# Nanobody design against a betaproteobacterial EndoU protein

The target was an EndoU domain-containing protein from Betaproteobacteria, possibly just one domain of it. The site was a surface of strands and loops bordered by helix.

Target sequence: MSRPIVTGCHAAFSLGERVRIVAGTEPVAHPDGCFEALIEMSDGHGQWIPKLGYNTFFPPTWSDARIRYEAAEAFKQGRPRTRFKALSPGGVVIQFEWDESQSRTCFYPLQGNR

Starting nanobody (VHH): DVQLVESGGGLVQAGGSLGLSCAASGTLASYNVMGWYRQAPGKQREMVATSADVDDLTYADSAKGRFTISRDNAKNTVYLQMNSLKPEDTAVYYCNYKYLDDDGNLQNYWGQGTQVTVSS

Both chains were numbered sequentially, without an antibody numbering scheme. The structures and all effects on binding were computed from a model of the interface, not measured.

At the start, the binder's Val33, Lys98, Leu100 and Leu106 covered the target's strands, CDR2 met its Pro89–Gly90 loop, and framework residues Tyr37, Arg45 and Trp110 lay against its Pro31.

## T58Y + Y59W + L100N

This mutant was predicted to bind more weakly than the start and had no reliable pose. CDR3 Leu100 had covered target Lys85, Ala86 and Val93, which polar asparagine may suit less. The larger CDR2 side chains, beside target Gly90 and Arg66, could also have contributed.

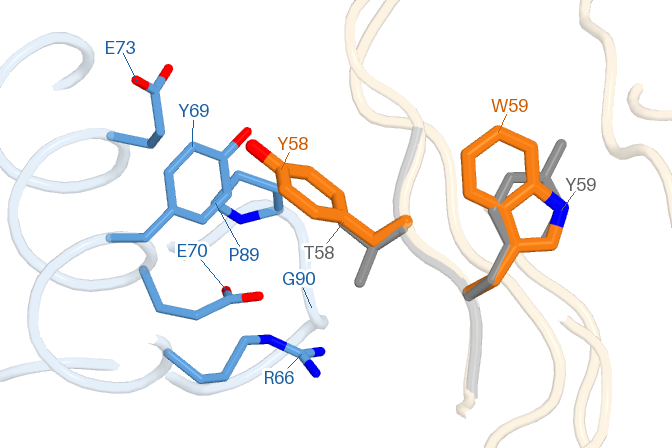
T58Y + Y59W overlaid on the earlier pose near target Arg66 and Gly90, with old side chains gray, new ones orange and target residues blue. Dashes in these pictures mark polar contacts in a single prediction; the text follows the consensus of the predictions, so the two can differ.

## K98L + N108S

Weaker binding was also predicted for this CDR3 pair, which could not be placed confidently. Lys98 had rested on target Leu87 and Gly91, while Asn108 grazed target Asn113. Branched leucine may fit less well than flexible lysine, but neither replacement was tested alone.

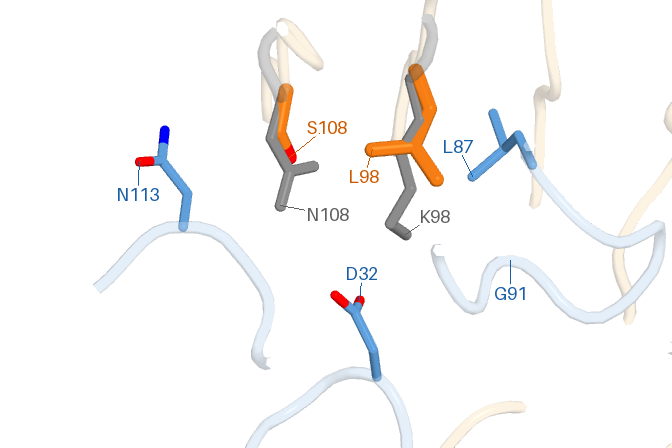
K98L + N108S overlaid on the earlier pose near target Leu87, Gly91 and Asn113.

## V33I + Y59F + G104N

These replacements weakened predicted binding and left the pose uncertain. CDR1 Val33 had packed against target Leu87, where isoleucine might be crowded. Binder Tyr59 and Gly104 had only brushed the target.

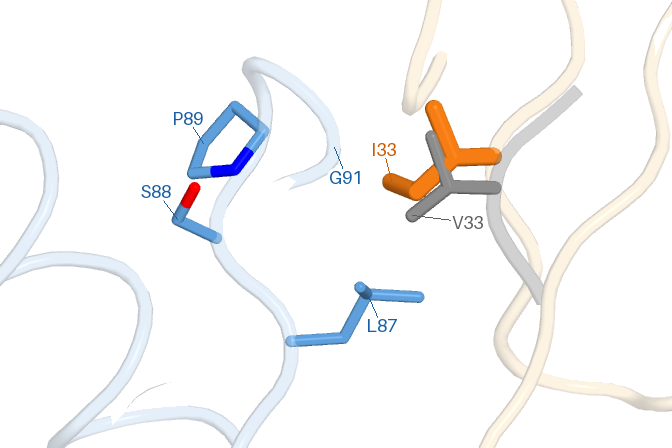
V33I beside target Leu87, Pro89 and Gly91.

## L100G + L106Y + N108D

The mutant was expected to bind more weakly, with no dependable pose. Both CDR3 leucines had touched target Val93. Removing one side chain and enlarging the other may have spoiled that nonpolar packing.

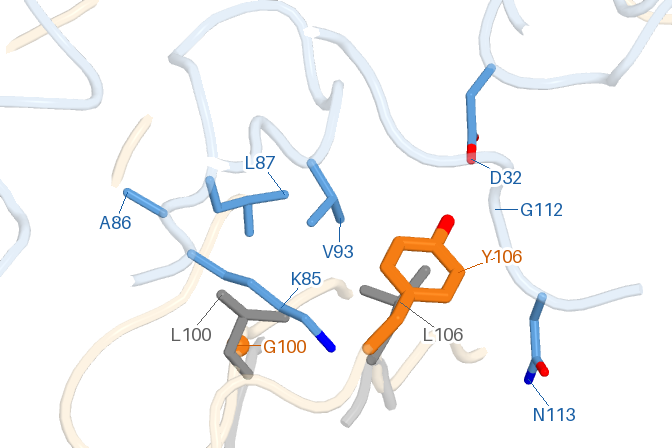
L106Y + L100G overlaid on the earlier pose near target Ala86, Val93 and Gly112.

## T58Q + L106D + N108T

Predicted binding again fell below the start, and the pose was unresolved. Binder Leu106 had covered target Val93, Gly112 and Asn113. A carboxylate would plausibly be costly there, though the other replacements could share the blame.

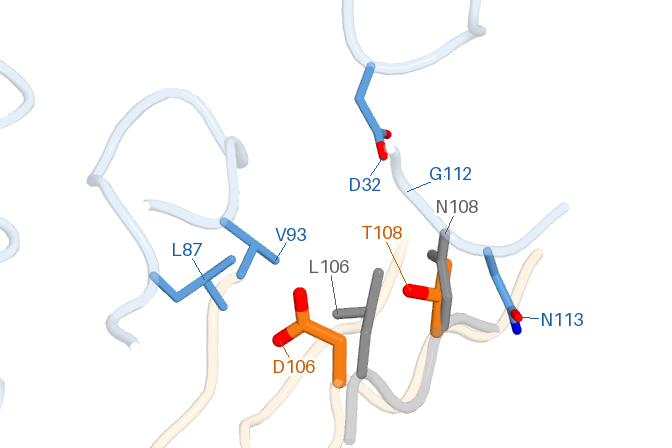
L106D + N108T overlaid on the earlier pose near target Val93, Gly112 and Asn113.

## G104D

G104D was predicted to bind more tightly and became the best design so far. CDR3 Gly104 had only skimmed target Lys85, whereas aspartate formed salt bridges with target Arg79 and Arg81. The backbone of binder Asp102 also gained a hydrogen bond to Arg79. Pairing an acid with this basic patch probably explained the gain.

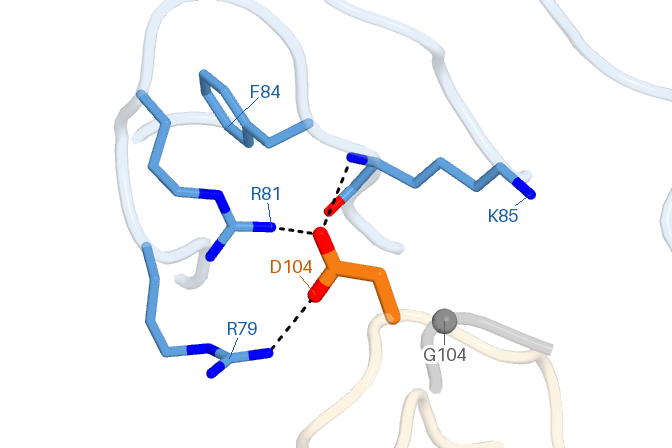
G104D beside target Arg79, Arg81 and Lys85.

## V54T + D56I

This CDR2 pair tightened predicted binding further and was carried forward with G104D. Asp56 had hydrogen-bonded to target Tyr69 but sat near the like charge of target Glu73. Isoleucine gave up that bond and packed against both Glu73 and Pro89, while binder Thr58 also reached Pro89. Relief of repulsion was a likely cause, although V54T, which made no steady contact, was not tested separately.

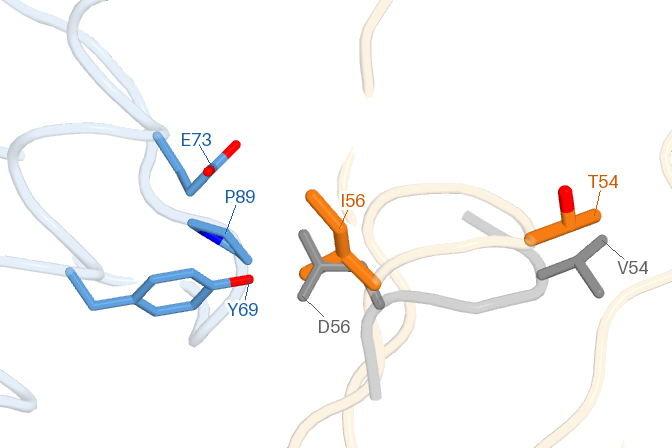
D56I + V54T with target Tyr69, Glu73 and Pro89.

## V33A + T58V + D104G

The mutant was predicted to bind far more weakly than the best design so far and lacked a credible pose. Binder Asp104 had by then held target Arg81 through a salt bridge and the Lys85 backbone through a hydrogen bond, neither of which glycine's missing side chain could supply. Shrinking binder Val33 may also have loosened packing on target Leu87 and Pro89.

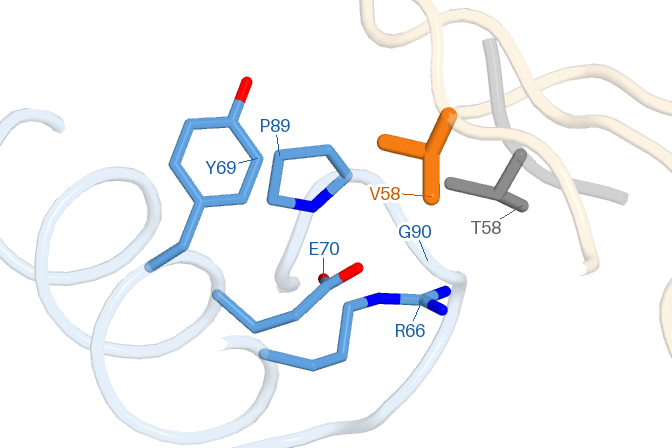
T58V near target Arg66, Pro89 and Gly90.

## Y31P + I56A + D103V

Much weaker binding was predicted for this combination. CDR1 Tyr31 had packed on target Gln77 and Leu87 and hydrogen-bonded to the Leu87 backbone; proline kept only the Gln77 contact. Binder Asp104 also lost its bond to target Lys85. Binder Ala56 retained isoleucine's partners, and position 103 had no steady contact before or after. Proline may have distorted CDR1, but its effect was not isolated.

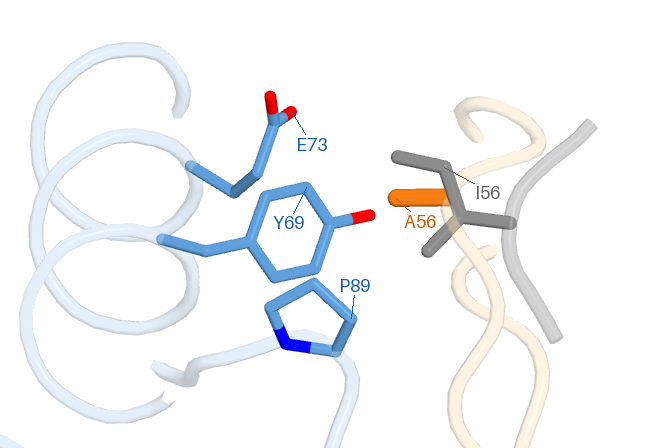
I56A beside target Tyr69, Glu73 and Pro89.

## D102N

D102N left predicted binding about the same and was not kept. This CDR3 residue bonded to target Arg79 through its backbone both before and after, which probably made its charge dispensable.

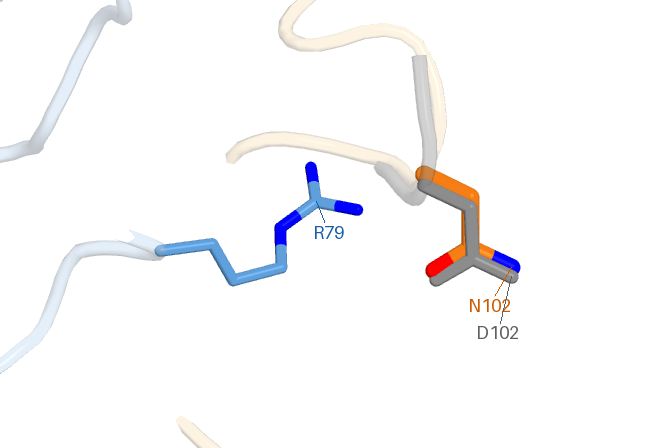
D102N beside target Arg79.

## Y31H

Predicted binding hardly changed with Y31H, so tyrosine stayed. Histidine lost the contacts with target Leu87 and only grazed Gln77. Binder Asp104 lost its bond to target Lys85, while binder Thr50 gained packing on target Gly90. Similar losses had accompanied Y31P, so they alone seemed insufficient to explain that mutant's large drop.

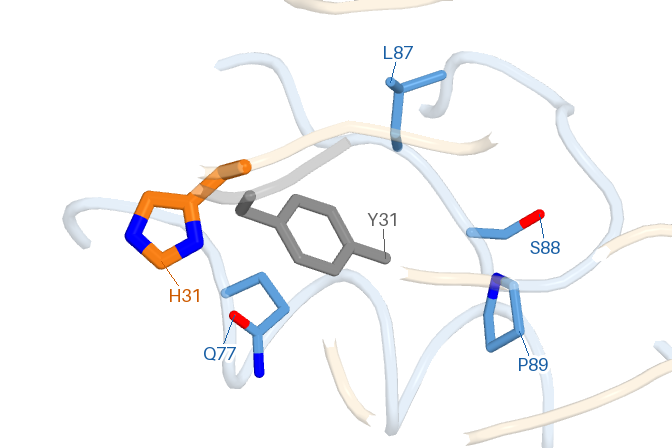
Y31H near target Gln77 and Leu87.

## I56L + L100P + D104S

This mutant was predicted to bind far more weakly, with no trustworthy pose. Serine removed the charge that had paired binder position 104 with target Arg81. Proline may have bent CDR3 where Leu100 had covered target Lys85 to Leu87 and Val93. I56L, beside target Pro89, was chemically milder.

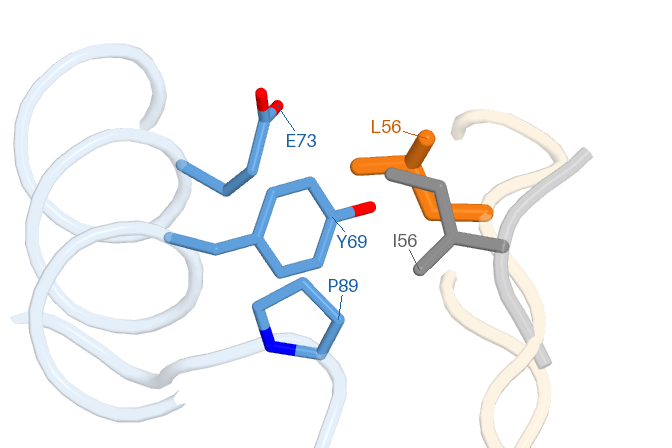
I56L near target Tyr69, Glu73 and Pro89.

## Y31D + L100P

Predicted binding dropped sharply and no pose was convincing, even with binder Asp104 intact. Both original residues had packed on target Leu87. Exchanging them for a charge and a backbone-restricting proline probably disrupted that nonpolar contact.

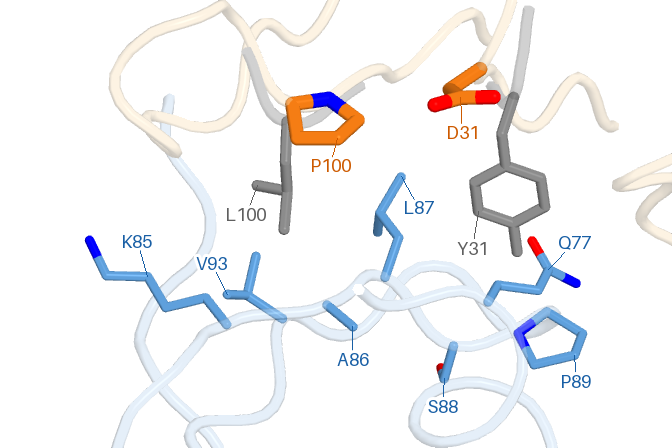
L100P + Y31D near target Gln77, Leu87 and Val93.

## Y31Q + K98W + D104Y

A large loss of binding was predicted here too, and the pose was undetermined. Tyrosine at binder position 104 could not form the salt bridge to target Arg81. Tryptophan may have been too bulky where binder Lys98 had met target Leu87, a residue binder Tyr31 had also covered.

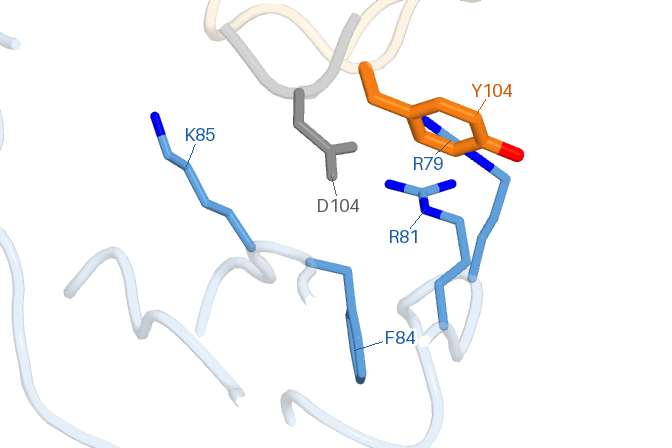
D104Y overlaid on the earlier pose near target Arg79, Arg81 and Lys85.

## D53S + I56P + T58F

These CDR2 replacements were predicted to bind more tightly and joined the best design so far. Phe58 kept threonine's contacts with target Pro89 and Gly90 and reached the helical Arg66 and Glu70. Pro56 touched Pro89 but no longer Glu73, and Ser53 made no steady contact. Binder Val33 gained target Gly91, while binder Thr50 lost its hydrogen bond to Pro89 and Leu100 left target Val93.

The ring's wider packing may have helped, as might a stiffer loop. The similar T58Y had appeared in a mutant with weaker predicted binding, but alongside different replacements.

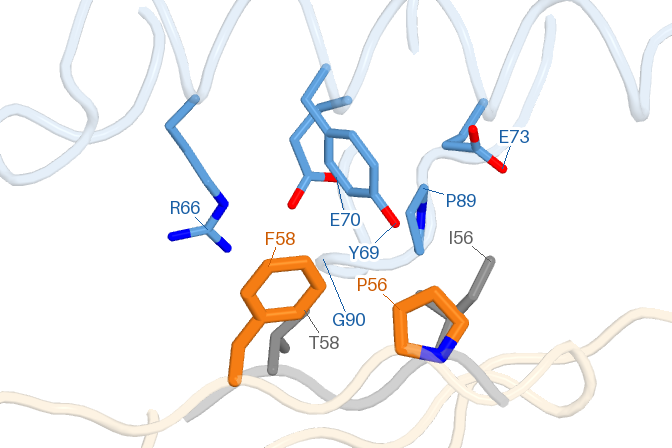
T58F + I56P near target Arg66, Glu70 and Pro89.

## L57T

L57T made no clear difference to predicted binding and was dropped. Neither side chain at this CDR2 position made steady contact with the target.

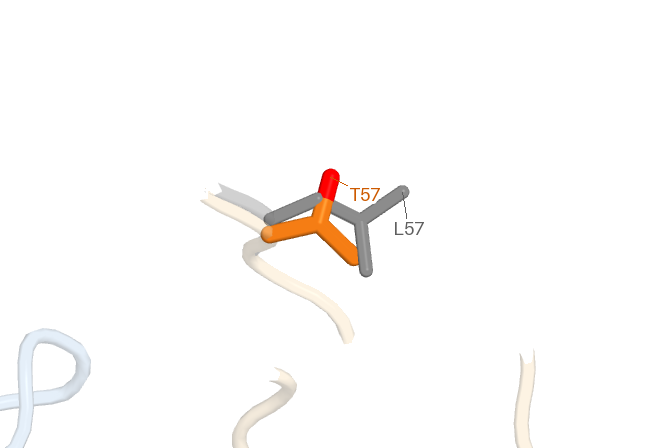
L57T, with no target residue close enough to be drawn.

## The resulting design

The best design overall carried D53S + V54T + D56P + T58F + G104D. It was predicted to bind far more tightly than the start, with moderate confidence in the interface.

Final sequence: DVQLVESGGGLVQAGGSLGLSCAASGTLASYNVMGWYRQAPGKQREMVATSASTDPLFYADSAKGRFTISRDNAKNTVYLQMNSLKPEDTAVYYCNYKYLDDDDNLQNYWGQGTQVTVSS

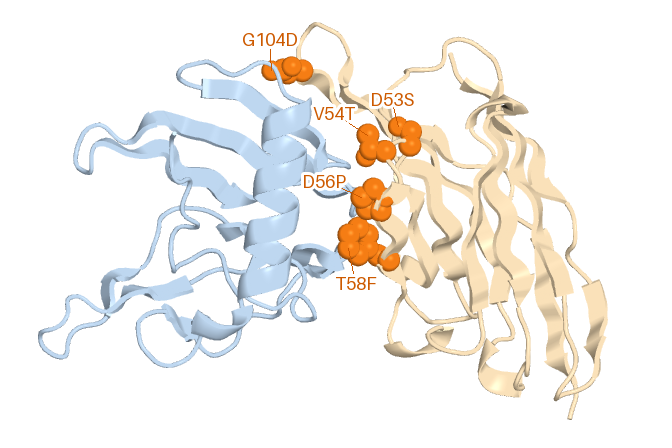
The final complex, with the target pale blue, the binder pale orange and side chains that differ from the start as orange spheres.

## What the predictions favored

The clearest preference was for aspartate at binder position 104, facing the target's Arg79, Arg81 and Lys85. It was the only replacement that improved predicted binding alone.

In CDR2, the predictions favored an uncharged residue such as isoleucine or proline at 56, against target Pro89, and phenylalanine at 58, spanning that loop and the helix. Both preferences came from combined replacements.

The binder's Val33, Lys98, Leu100 and Leu106 supplied packing across the target's strands, while its Tyr37 and Trp110 covered target Pro31. Every mutant altering one of the first four had weaker predicted binding, though always with other changes present. Binder positions 31, 57 and 102 tolerated histidine, threonine and asparagine, respectively.

The predictions argued against losing the acid at binder position 104, placing an acid near target Glu73, or exchanging the CDR3 leucines for polar residues, glycine or proline.